Student: My target is a DUF4177 domain-containing protein from Bacteroides, and my binder is a nanobody of 122 residues.
Target sequence: MRKVLFIFVLMSLALSAHAQLRTVYCEMIGTGSPSGRSIKISFDFGEQKYYYKASSDNQIVDADGEVIDFSSMIDALNYMANRGWKLHTAFSAAVKGQGGAETYRYILFKEIGNGESIMDGIRLLGEYKQEQKEEKERKQAAEDTKKSGWDDVYK
Starting design: QVQLVESGGGSVQPGESLRLSCQASGRTISGFAMAWYRQAPGKQRELVARIYTDDVATYGDSAWGRFTISRDNTRNTVYLQMTSLNVEDTAVYYCNGQNFGGIFDPRTETYWGRGTQVTVSS
How does the starting design sit on the target?

Tutor: It uses two loops, CDR2 and CDR3. (Residue numbers simply count along each chain, not by an antibody scheme.) In CDR2, R50 forms salt bridges with the target's E116 and D120, D54 forms one with the target's R83, and Y52 packs against R83, D120 and G121 while H-bonding to D120. T58 also H-bonds to D120. In CDR3, F100 packs on N82, R83 and G84, I103 sits among L77, A81, K86 and L87, and F104 packs on L87. The backbone of this loop also H-bonds along the target strand at K86 and L87. Structures and outcomes alike are calculated from modelled interfaces; nothing here has been measured in a laboratory.

Student: Start with T58Y, then. It replaces a small polar CDR2 side chain with a large aromatic one. What happens?

Tutor: Predicted affinity decreases, so the starting design stays the working design. T58 H-bonds to and packs on the target's D120, whereas Y58 holds no steady contact. The pose also shifts: R50 loses its salt bridge with E116 and F100 its packing on N82, while T53 gains an H-bond to N82. The new contacts probably don't repay the lost ones.

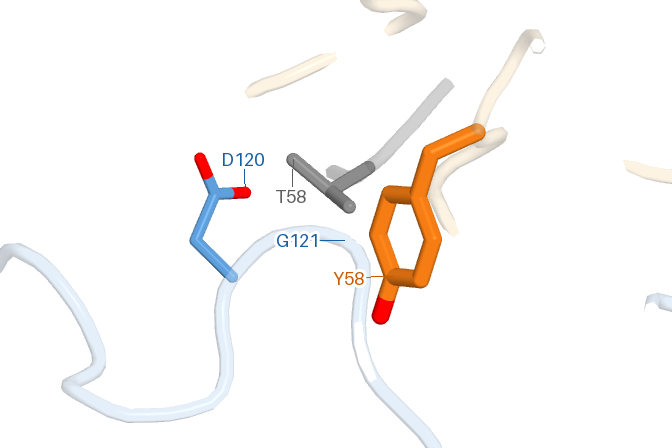
T58Y with target residues D120 and G121; the old side chain is gray, the new one orange and the target's residues blue. The close-ups each come from a single predicted structure, whose polar contacts are dashed; only those that persist from model to model count as bonds in the text.

Student: Next come Y52H and D54T together, both in CDR2. How does that pair do?

Tutor: Predicted affinity is far lower, and the working design is unchanged. Y52 packs on R83, D120 and G121, and D54 holds R83 by charge. With H52 and T54, the model no longer settles on a reliable arrangement. Threonine has no charge to offer R83, which may be part of the problem, but the two mutations can't be separated here.

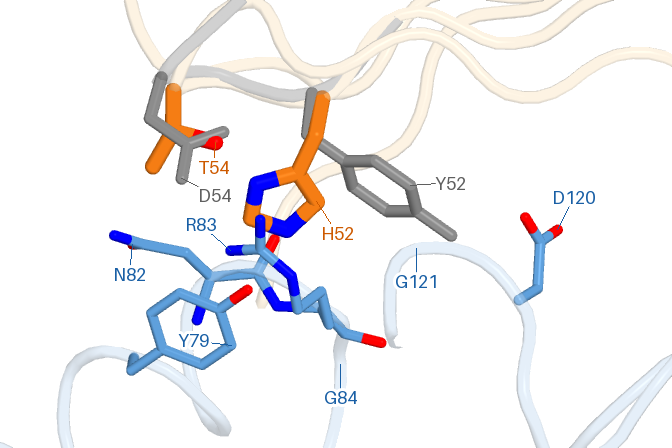
Y52H and D54T laid onto the earlier design's pose, with target residues Y79, N82, R83, G84, D120 and G121.

Student: What about R50N in CDR2 with G101Q in CDR3?

Tutor: This pair is expected to hurt badly, so it is not kept. R50 bridges two acidic target residues, E116 and D120, while G101 only grazes K86. The variant gives no trustworthy pose. Asparagine is neutral and can't form those salt bridges, a plausible cause, though G101Q may contribute.

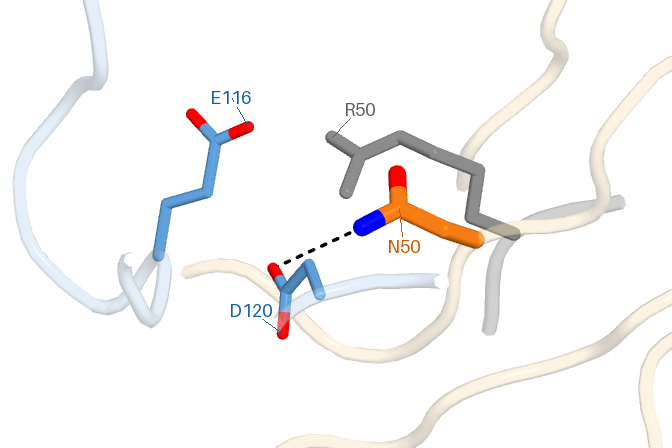
R50N, with target residues E116 and D120.

Student: Now T58Y again, this time with N99L in CDR3. Where does that land?

Tutor: Predicted affinity increases, and this becomes the working design. Y58 now packs on the target's S117 and D120, in place of T58's H-bond and packing at D120. Neither N99 nor L99 has a steady target contact. The tyrosine's broad ring may suit this patch when the pose allows it. T58Y alone did worse, so the partner seems to matter, but the contacts don't show how L99 would help.

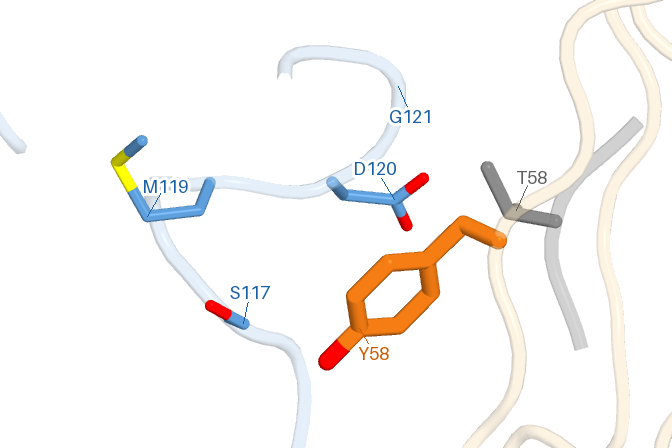
T58Y, with target residues S117, M119, D120 and G121.

Student: Suppose the working design takes Y58T, which restores the original threonine, along with I103L in CDR3.

Tutor: Predicted affinity drops steeply, and the pair is dropped. Y58 had packed on S117 and D120, and I103 on L77, A81, K86 and L87, with a backbone H-bond to L87. The changed loops find no dependable placement. Isoleucine and leucine are both greasy and alike in size, so the contacts alone don't explain so large a fall, and neither mutation can be singled out.

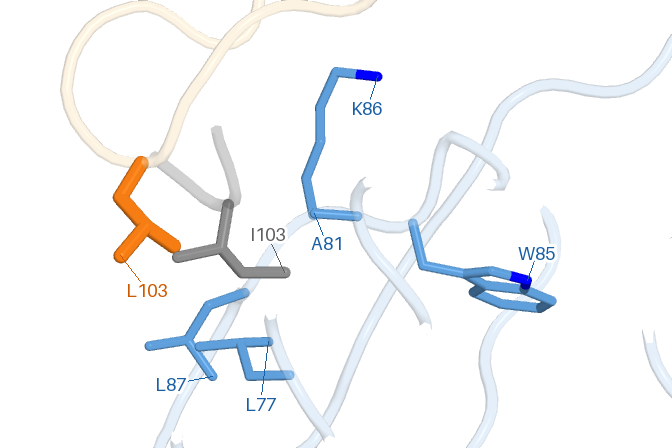
I103L, with target residues L77, A81, W85, K86 and L87.

Student: And Y58T with F100L, which swaps a CDR3 aromatic for a smaller greasy residue?

Tutor: This one is expected to hurt a great deal, so the working design keeps Y58 and F100. F100 packs on the target's N82, R83 and G84, and Y58 on S117 and D120. With both replaced, the modelled complex loses its definition. Each position gives up an aromatic ring, which probably costs packing surface, but the shares are unknown.

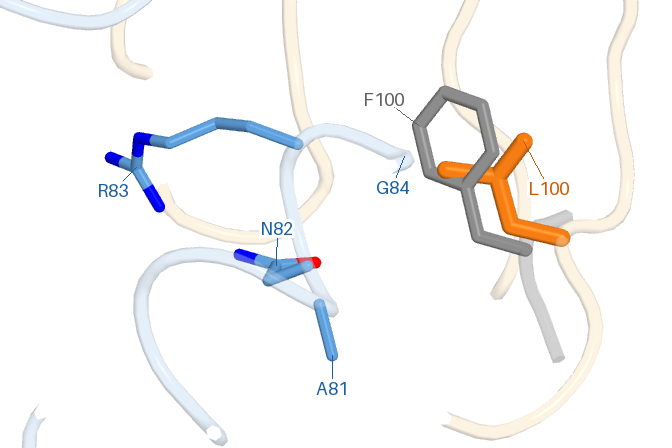
F100L, with target residues A81, N82, R83 and G84.

Student: How does D54L in CDR2 fare with G101D in CDR3?

Tutor: Much worse: predicted affinity falls sharply, and neither mutation is carried forward. D54 makes a salt bridge with the target's R83, and G101's backbone H-bonds to K86. The variant has no pose to rely on. Leucine can't pair with R83's charge, which is a likely factor. What G101D does by itself remains open.

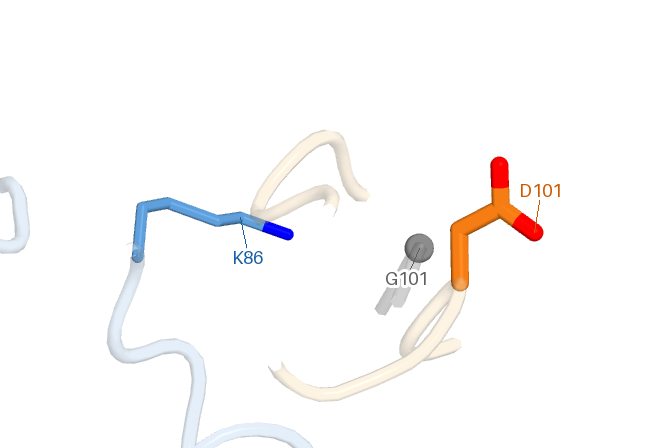
G101D laid onto the earlier design's pose, with target residue K86.

Student: Let me ask about Y58T with L99R, which puts a positive charge in CDR3.

Tutor: Predicted affinity is far lower, so Y58 and L99 stay. Y58 packs on S117 and D120, while L99 has no steady target contact to lose. No confident arrangement emerges for the pair. Losing the tyrosine's packing may matter, but T58 was tolerated in the starting design, so that is unlikely to be the whole story.

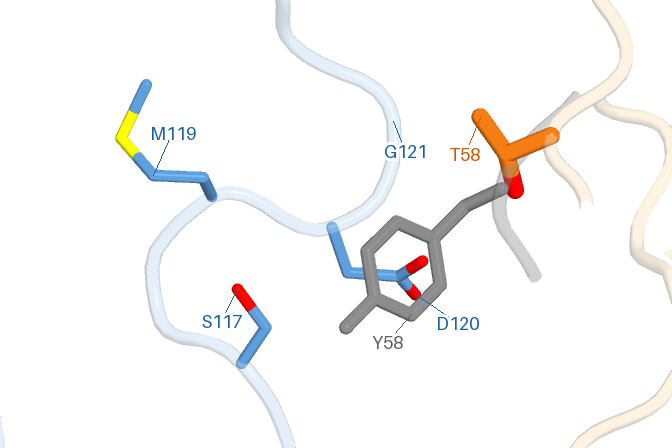
Y58T, with target residues S117, M119, D120 and G121.

Student: What if R50N is paired with F100L?

Tutor: The pair is expected to weaken binding severely, and the working design stands. It touches both loops: R50's salt bridges with E116 and D120, and F100's packing on N82, R83 and G84. The model can't place the result with any certainty. Losing the positive charge that faces two acids is a reasonable suspect, but F100L changes at the same time.

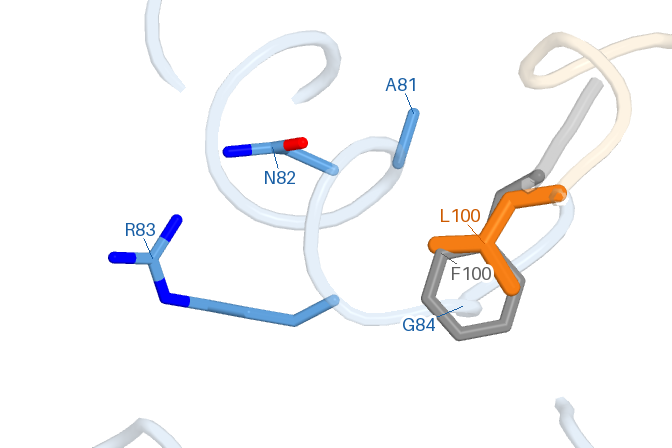
F100L, with target residues A81, N82, R83 and G84.

Student: Then T53D in CDR2 with P106E in CDR3, which adds two acidic side chains.

Tutor: Predicted affinity is higher, and both mutations join the working design. The contacts change little. T53 brushed N82, and D53 has no steady contact; residue 106 grazes K86 both before and after. Elsewhere, V56 gains packing on A63, while Y52 loses its H-bond to the backbone of D120. A negative charge near the positively charged K86 may help, but the gain can't be assigned to either mutation.

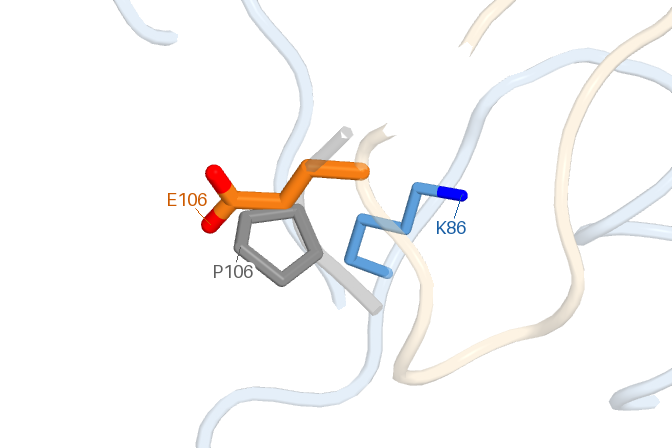
P106E, with target residue K86.

Student: What does I103P do, putting a proline in the middle of the CDR3 contact?

Tutor: Predicted affinity increases again, and P103 enters the working design. I103 packs on L77, A81, K86 and L87. P103 keeps the packing on L77 and A81, gives up the side-chain contact with K86 and L87, and shows a backbone-to-backbone H-bond with L87. Proline is more rigid than isoleucine, so a loop held in shape may be the benefit. As a single mutation, this result belongs to position 103 alone.

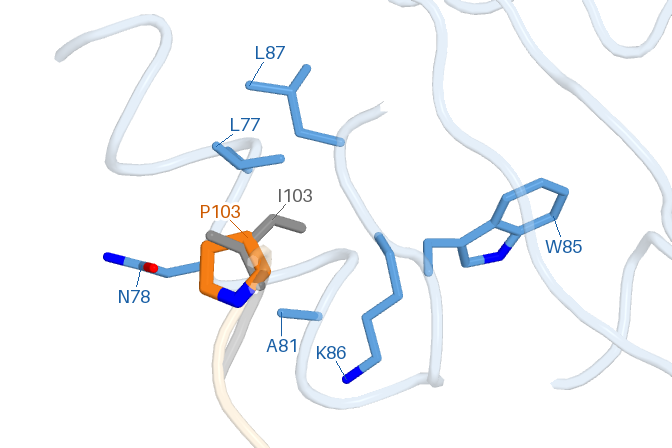
I103P, with target residues L77, N78, A81, W85, K86 and L87.

Student: And D54A, on its own?

Tutor: It is expected to hurt badly, so D54 remains. D54 forms the salt bridge with the target's R83, and alanine has neither the charge nor the reach to replace it. The variant no longer gives a convincing pose. Nothing else changes here, so this is the clearest evidence that D54 matters, and it fits the poor results of D54T and D54L in their pairs.

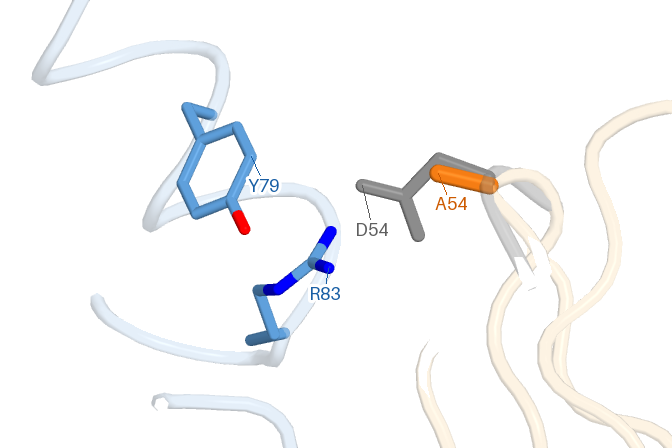
D54A laid onto the earlier design's pose, with target residues Y79 and R83.

Student: V56I adds a little greasy bulk in CDR2. What comes of it?

Tutor: Predicted affinity is essentially unchanged, and the working design keeps V56. V56 packs on the target's A63 and G121; I56 holds both and also reaches D62. That extra contact seems to bring no real benefit, perhaps because a greasy side chain gains little from a charged neighbor.

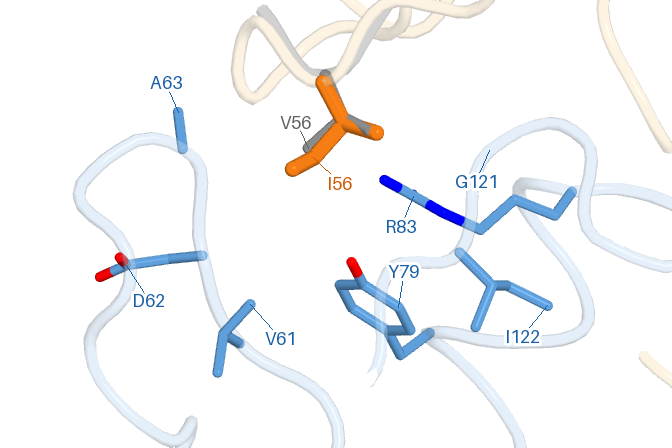
V56I, with target residues V61, D62, A63, Y79, R83, G121 and I122.

Student: How about Y52N in CDR2 with G102R in CDR3?

Tutor: Predicted affinity decreases sharply, and the pair is set aside. Y52 packs on R83, D120 and G121 and H-bonds to D120, while G102's backbone H-bonds to K86. Neither loop is placed reliably afterwards. Asparagine has no ring to cover that surface, a likely loss, though a bulky, charged arginine in place of glycine could be just as harmful.

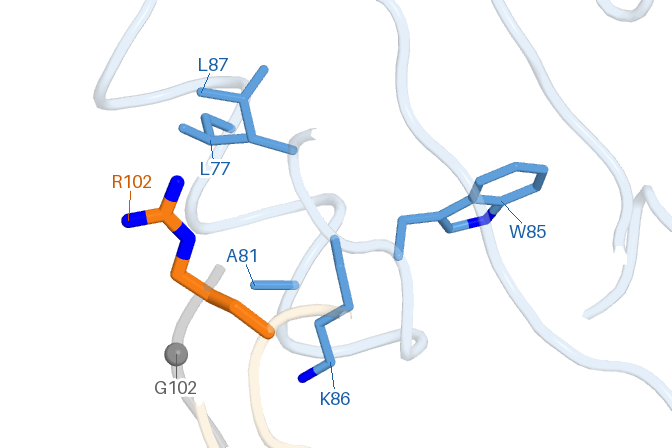
G102R laid onto the earlier design's pose, with target residues L77, A81, W85, K86 and L87.

Student: Next, D55F in CDR2 with E106S in CDR3.

Tutor: Predicted affinity is much lower, so D55 and E106 stay. The contacts might suggest otherwise at first: D55 only skims A63, whereas F55 packs on A63, G121 and I122. But V56 loses its packing on A63 and F100 its packing on N82, while S106 still grazes K86. The bulky phenylalanine may be crowding its neighbors. More contact at one position doesn't guarantee a better interface.

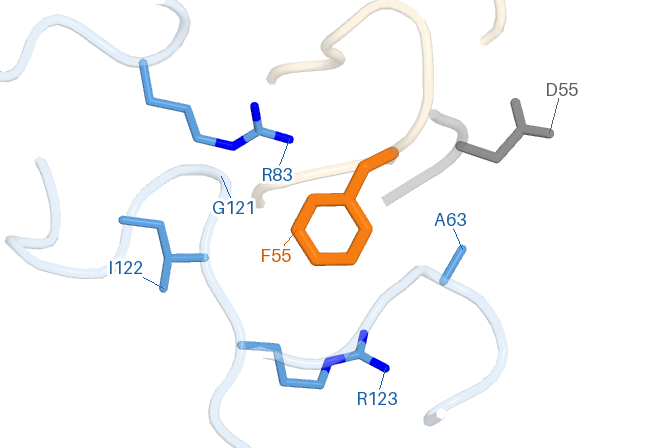
D55F, with target residues A63, R83, G121, I122 and R123.

Student: And Y58E with G102D, two acidic replacements?

Tutor: Predicted affinity falls steeply, and the working design is unchanged. Y58 packs on S117 and D120, and G102's backbone H-bonds to K86. The model offers no confident pose for the variant. E58 would bring a negative charge close to the acidic D120, so repulsion is a fair guess, but G102D may share the blame.

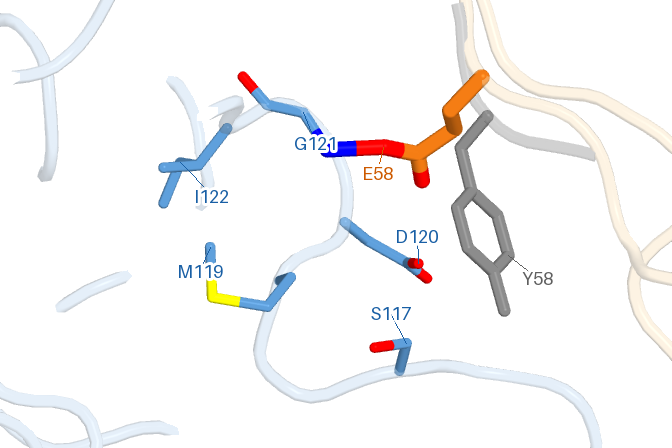
Y58E, with target residues S117, M119, D120, G121 and I122.

Student: So which design finishes best?

Tutor: The one carrying T53D, T58Y, N99L, I103P and P106E. Its predicted affinity is far higher than the starting design's, and its modelled interface is confident.
Final design: QVQLVESGGGSVQPGESLRLSCQASGRTISGFAMAWYRQAPGKQRELVARIYDDDVAYYGDSAWGRFTISRDNTRNTVYLQMTSLNVEDTAVYYCNGQLFGGPFDERTETYWGRGTQVTVSS

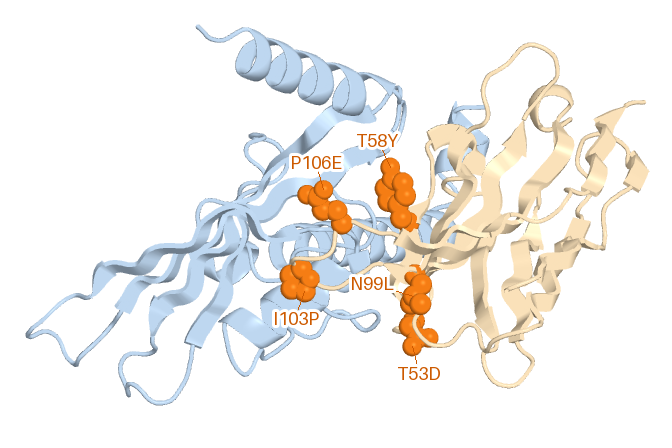
The whole final complex, with the target in pale blue, the binder in pale orange and the side chains that differ from the start as orange spheres.

Student: What does this target want from a binder, then?

Tutor: The predictions favor matching its charges first. An acid at 54 should face the target's R83: alanine alone fails there, and threonine and leucine fail in pairs. A positive residue at 50 suits the acidic D120, and asparagine does badly both times, though never alone.

Aromatic side chains come next. Y52 covers R83, D120 and G121, and F100 covers N82, R83 and G84; their replacements all do poorly, but always alongside another mutation. At 58, tyrosine packs well on S117 and D120 in the better designs, yet it hurts when introduced alone, so its value depends on context. Glutamate there looks risky beside D120.

In the middle of CDR3, keep a compact, greasy residue against L77 and A81. Proline at 103 is the best one seen, and F104 adds packing on L87. Glycines at 101 and 102 go with backbone H-bonds to K86, and every larger side chain tried there came in a failing pair, so they are best left alone. Small greasy V56 is enough against A63 and G121. Avoid forcing bulk in at 55, with the caution that D55F was tested only together with E106S.